The target was a toxin from Alphaproteobacteria, with this sequence: MPPRKGYTLRPAARRDMENIWLYSFETWSLQKADDYLRQLQNAFSALANGTKMGRDLRAVRSGYFSSTCNSHCIFYRKTAAGIVIVRILHQRMDPTRHL

The starting binder was a nanobody: EVQLVESGGGVVQPGGSLRLSCAASGFTISDDSMYWYRQAAGIERELIARISTDGTTRYVDSVKGRFTISRDNSENTMYLQMNSLRAEDTGLYYCAKFDFTNNLIIKRIWGQGTLVTVSS

A model of the two together, with the target as the first chain:
């Protein structure tokens, strides 16, 4: 019995995670960088199980949703098994250029 | 299962060169970004180099121009060529990758490390 919906990351989102980690490590510390990745992962889980609600981006791209986590926006699509994380972009970036 | 094994460490004089190897098993090395870290005694591990899945490389300023990260996909092995070695390069060198298979917690997979000692 699968009591929880999950998430997956597309290859671009996985690369986004690693680049965010690298920037955080270079700017602050190993511990801070790891903590930030954990915060993102927790947000993915909350979006997947419905405890956190994203915004429908129908006006930008049909079928896409977004949710803010600290300085980044999580872009995802819903699936039968949960969600798929498409991109994770800094909040100052224009999503129409990167989706 | 997934393992990383470093080799190639040793004792070298300042200005010398060493090549470190990171042999991967349990996954295809070109499918993931791969990282080199080092740790001097009493200090937190520091990232020194990254090679992405597309072959793009990144170095921290302290090693840029002296160290070169590369990989040989046919041998499933990553390398770190270290030239113009300095005393401050002394430390335990680790290869690493992220493990995204655990959707609950992101973890790193580390090798056991290989010791590099730069001394006159």

All the structures and changes in binding that follow were predicted, not measured.

The first trial gave the binder glutamate in place of Asp31, methionine in place of Phe98 and tyrosine in place of Asn103. Computed binding went down sharply. In CDR3, Phe98 had rested against the target's Glu18, Trp21 and Leu37, and Asn103 had hydrogen-bonded to its Tyr7. Disturbing either could have mattered, but the variant had no reliable pose to examine. The starting design remained the incumbent, the best so far and the basis for further mutations.

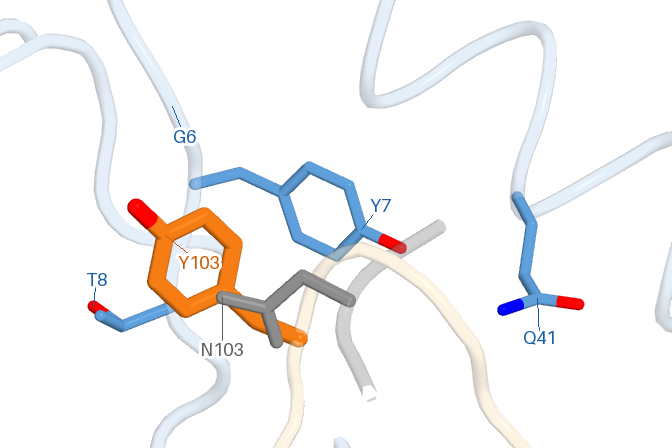
Tyrosine (orange) in place of Asn103 (gray), with the target's Gly6, Tyr7, Thr8 and Gln41 in blue. Here and below, any dashes link polar atoms that lie close in one sampled model; a bond that most other predictions lack is treated as absent in the text.

Next came tyrosine in place of Thr53, aspartate in place of Asn102 and phenylalanine in place of Ile105. This was a better predicted binder, and it became the incumbent. In CDR2, threonine had made no lasting contact, whereas tyrosine lay against the target's Arg15, as aromatic rings often do with arginine. Positions 102 and 105 gained backbone hydrogen bonds to the target's Gln41, while the binder's Leu104 lost one. No single mutation could claim the credit.

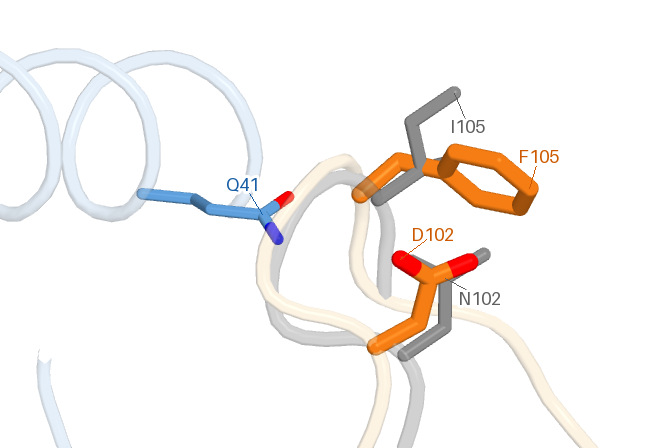
Phenylalanine in place of Ile105 and aspartate in place of Asn102, with the target's Gln41.

The third trial put valine in place of Ile106 and lysine in place of Arg108, a pair expected to reduce affinity greatly. Ile106 had touched the target's Leu37 and Gln41, and Arg108 had formed a salt bridge with its Asp34. Although both mutations were conservative, the complex could no longer be modelled with confidence.

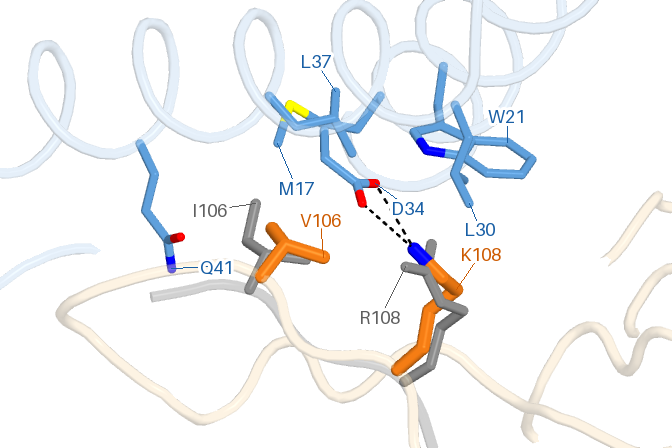
Valine in place of Ile106 and lysine in place of Arg108, with target residues including Asp34, Leu37 and Gln41.

With glycine in place of Phe98 and histidine in place of Arg108, computed binding fell steeply. No dependable pose emerged. Glycine removed the ring that had met the target's Trp21 and Leu37, and histidine, short and mostly neutral, was probably a weak partner for its Asp34.

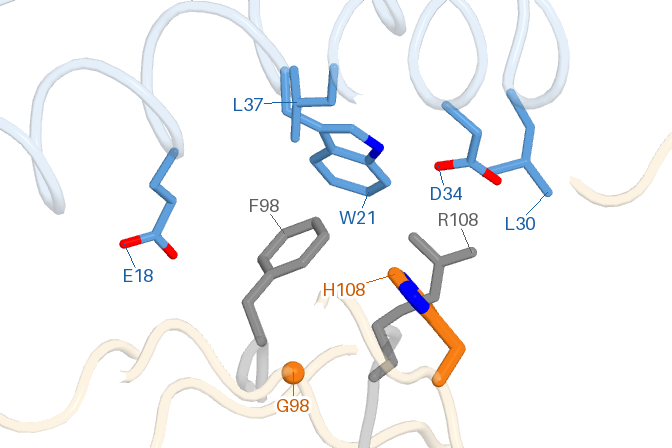
Glycine in place of Phe98 and histidine in place of Arg108, with target residues including Trp21, Asp34 and Leu37.

The fifth trial used lysine in place of both Arg50 and Arg58, and tyrosine in place of Phe100. It gave a poorer predicted binder. Lys50 lost the hydrogen bond to the target's Asn19, and Lys58 lost the salt bridge to its Glu26, so preserving charge did not preserve contacts. Tyr100 gained a hydrogen bond to the target's Glu18 but no longer lay against its Leu9.

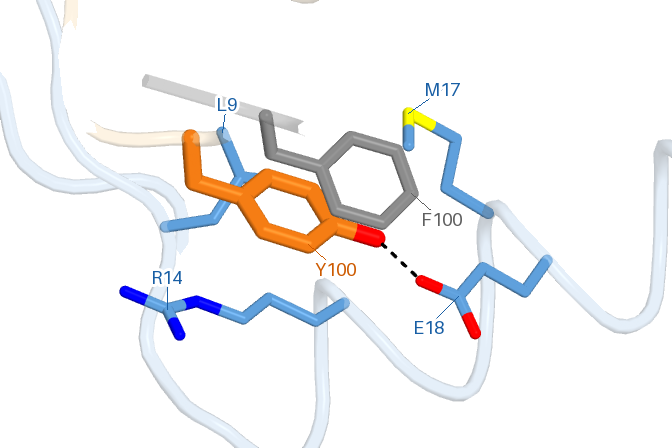
Tyrosine in place of Phe100, with the target's Leu9, Arg14, Met17 and Glu18.

Glutamate in place of Ser33, together with isoleucine in place of Phe105, sent computed binding far down. The small CDR1 serine had only grazed the target's Glu18, and glutamate now put one negative charge beside another. The binder shifted, and position 105 lost its backbone hydrogen bond to the target's Gln41. Repulsion was a plausible contributor.

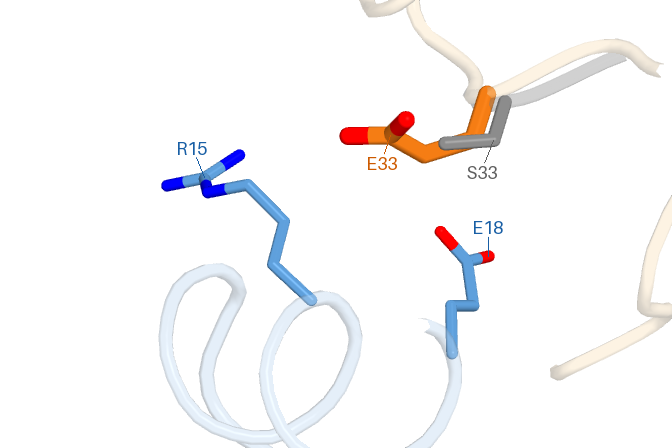
Glutamate in place of Ser33, with the target's Arg15 and Glu18.

The seventh trial paired glutamate in place of Ser33 with tryptophan in place of Tyr53. The result was a much poorer predicted binder, with no convincing placement. Repulsion from the target's Glu18 may have recurred, though the larger ring could also have upset the contact with its Arg15.

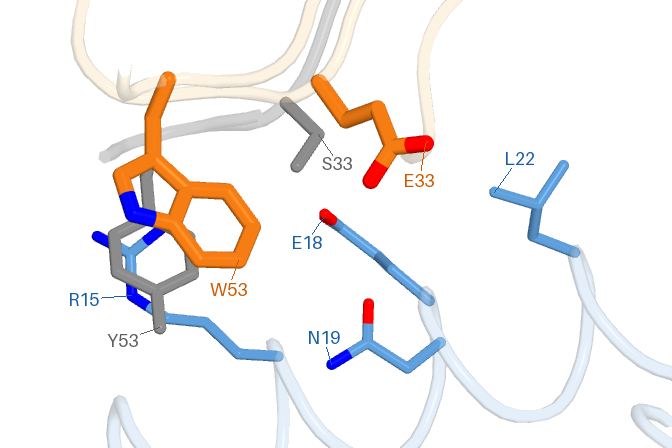
Glutamate in place of Ser33 and tryptophan in place of Tyr53, with the target's Arg15, Glu18, Asn19 and Leu22.

Then came arginine in place of Ser33, tryptophan in place of Tyr35 and lysine in place of Arg50. These were expected to reduce affinity severely. Tyr35 had hydrogen-bonded to the target's Glu18 and leaned on its Trp21, while Arg50 had met its Asn19 and Leu22. A positive charge near that glutamate might have seemed attractive, but two bulkier side chains perhaps crowded the site. The pose was too uncertain to tell.

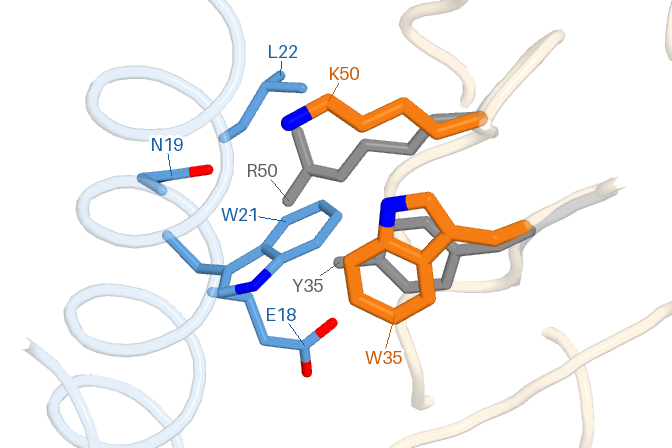
Lysine in place of Arg50 and tryptophan in place of Tyr35, overlaid on the earlier design's pose, with the target's Glu18, Asn19, Trp21 and Leu22.

In the ninth trial, the binder received methionine in place of Tyr53 and asparagine in place of both Arg58 and Leu104. Computed binding went down. Met53 gave up the contact with the target's Arg15, and Asn58 still touched its Leu22 but had no charge to pair with its Glu26. Asn104 only brushed the target from Arg4 to Tyr7. Elsewhere, the binder's Tyr35 lost its hydrogen bond to the target's Glu18.

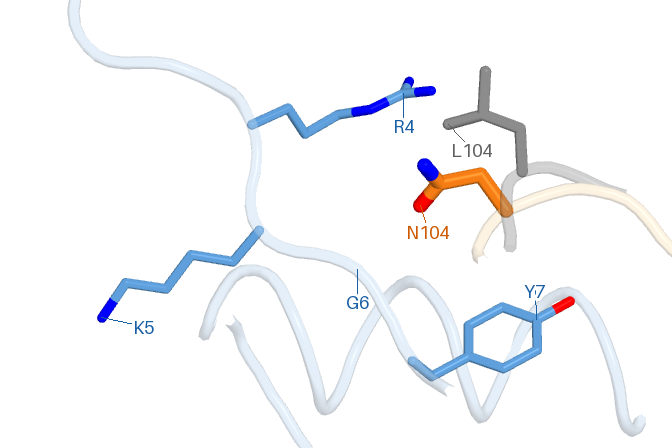
Asparagine in place of Leu104, with the earlier binder overlaid on the new pose beside the target's Arg4, Lys5, Gly6 and Tyr7.

The tenth trial put tyrosine in place of Arg58 and lysine in place of Arg108. The pair was expected to enhance affinity, and this design became the incumbent. Tyr58 traded a salt bridge for broader packing along a target helix, across Leu22, Phe25 and Glu26, a partly hydrophobic patch that plausibly suited a ring. Lys108 kept the salt bridge to the target's Asp34. In the binder's framework, Tyr37 and Val60 gained contacts with the target's Leu30 and Phe25, respectively.

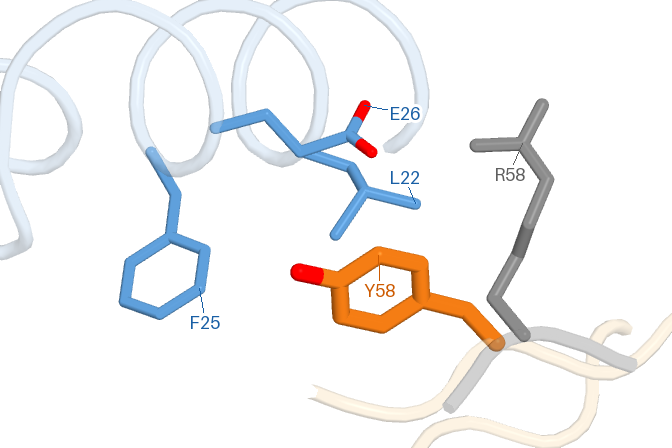
Tyrosine in place of Arg58, with the target's Leu22, Phe25 and Glu26.

Arginine in place of Tyr58 and threonine in place of Asp102 followed. Computed binding dropped a long way, leaving no trustworthy pose. Asp102 had only skimmed the target's Tyr7, so suspicion fell on the lost ring, although arginine had served there earlier. Both this trial and the third combined Arg58 with Lys108, so perhaps that lysine depended on Tyr58, but each carried another mutation too.

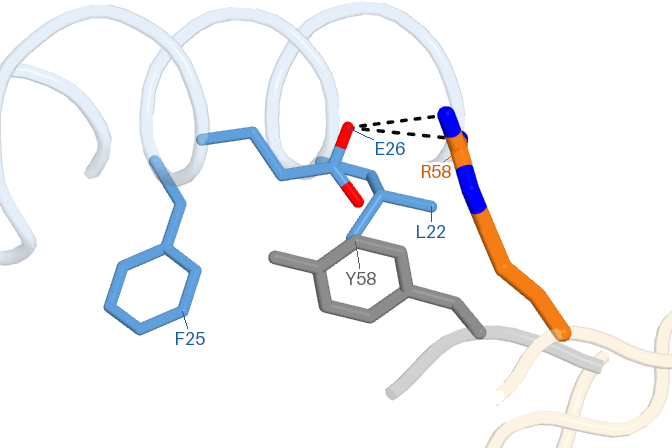
Arginine in place of Tyr58, with the target's Leu22, Phe25 and Glu26.

The twelfth trial brought glutamate in place of Tyr53, tyrosine in place of Phe98 and phenylalanine in place of Asn103. This was a far poorer predicted binder, and its position was unresolved. Tyr53 had offered the target's Arg15 both packing and a hydrogen bond, which an opposite charge need not have replaced. A hydroxyl near the target's Leu37, or extra bulk beside its Tyr7, could also have interfered.

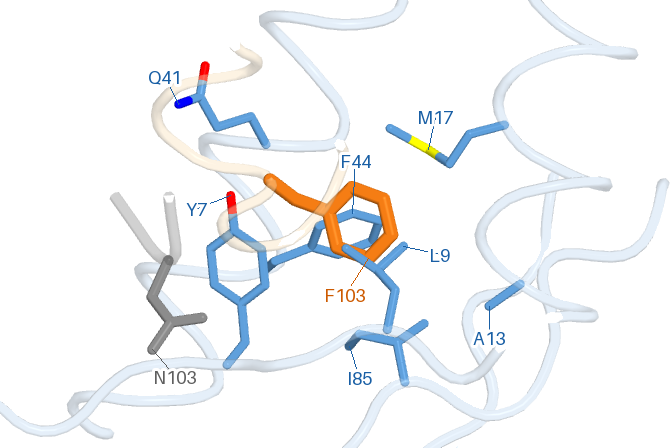
Phenylalanine in place of Asn103, overlaid on the earlier design's pose, with target residues including Tyr7, Leu9, Met17 and Gln41.

With phenylalanine in place of Tyr35 and leucine in place of Phe105, computed binding went down heavily. Phe35 still lay against the target's Trp21 but lacked the hydroxyl that had bonded to its Glu18. The binder's Ser33 picked up a hydrogen bond to that glutamate, but its Asp32 brought a like charge close. Since Leu105 made contact with the target's Gln41, the missing hydroxyl seemed the likelier cause.

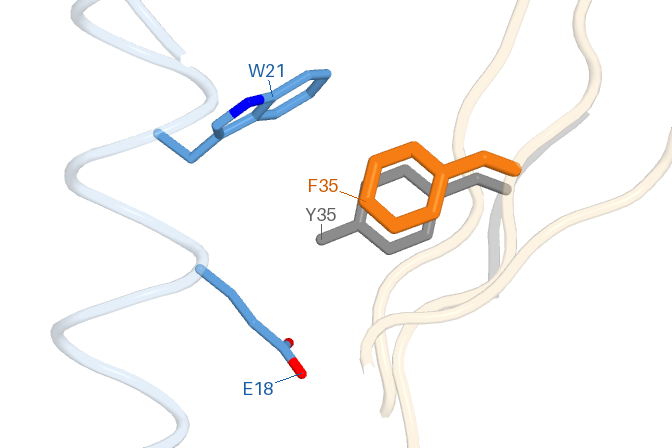
Phenylalanine in place of Tyr35, with the target's Glu18 and Trp21.

The fourteenth trial used tyrosine in place of both Ser33 and Phe98, with leucine in place of Phe105. Together they were expected to reduce affinity greatly. Both enlarged positions had faced the target's Glu18, which suggested crowding, but there was no credible model of the new contacts.

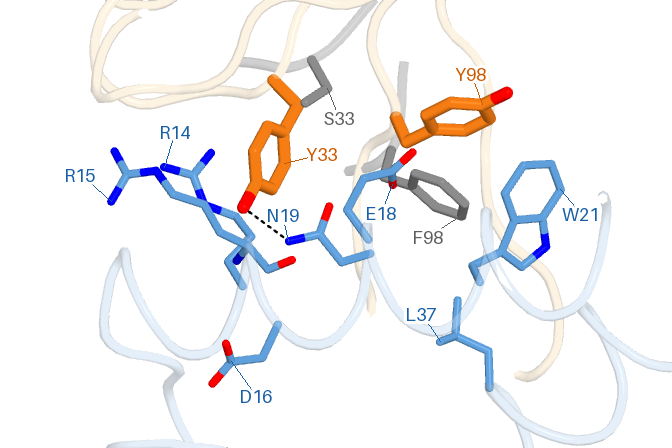
Tyrosine in place of both Phe98 and Ser33, with target residues including Arg15, Glu18, Trp21 and Leu37.

Leucine in place of Tyr35, phenylalanine in place of Tyr58 and methionine in place of Phe98 made a much poorer predicted binder. It could not be placed reliably. Two rings that had met the target's Trp21 were gone, along with the hydroxyl for its Glu18, and these losses probably outweighed the smaller change at binder position 58.

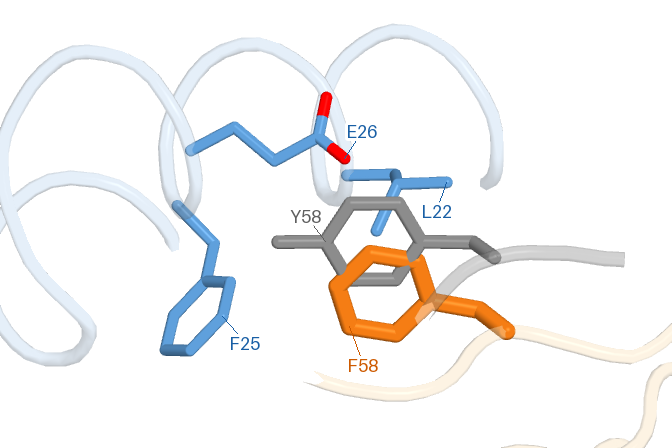
Phenylalanine in place of Tyr58, with the target's Leu22, Phe25 and Glu26.

The sixteenth trial put asparagine in place of Tyr35, methionine in place of Leu104 and histidine in place of Lys108. Computed binding went down sharply. Asn35 lost the hydrogen bond to the target's Glu18 and scarcely reached its Trp21, while His108 made no salt bridge with its Asp34. Met104 added packing against the target's Tyr7, and the binder's Arg50 paired with the target's Glu18, but these gains apparently fell short.

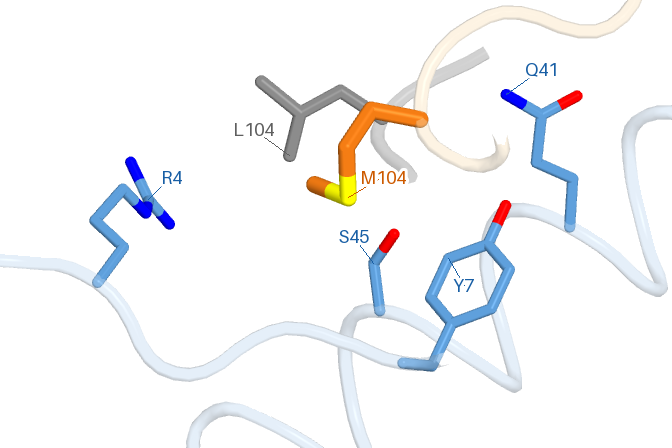
Methionine in place of Leu104, with the target's Arg4, Tyr7, Gln41 and Ser45.

The best design overall was therefore that of the tenth trial, which carried Tyr53, Tyr58, Asp102, Phe105 and Lys108. It was a far better predicted binder than the start, with an interface modelled at moderate confidence.

Its sequence was: EVQLVESGGGVVQPGGSLRLSCAASGFTISDDSMYWYRQAAGIERELIARISYDGTTYYVDSVKGRFTISRDNSENTMYLQMNSLRAEDTGLYYCAKFDFTDNLFIKKIWGQGTLVTVSS

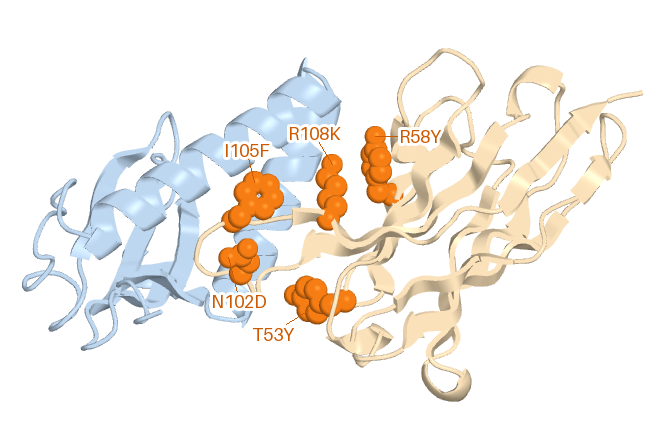
The whole final complex, with the target pale blue, the binder pale orange and the side chains that differed from the start as orange spheres.

So what did this target want? The predictions favored aromatic side chains along its helical surface. The binder's Tyr35 and Phe98 met the target's Glu18 and Trp21, with the tyrosine also supplying a hydrogen bond. Phe100 covered the target's Arg14 and Met17, Tyr53 its Arg15, and Tyr58 its Leu22, Phe25 and Glu26. Around these rings they favored polar partners: Arg50 for the target's Asn19, lysine or arginine at 108 for its Asp34, and the CDR3 backbone for its Tyr7 and Gln41.

They argued against an acidic or bulky residue at binder position 33, histidine at 108, and replacing Tyr35 or Phe98, even with close relatives. Because every trial combined mutations, each of these preferences remained an inference.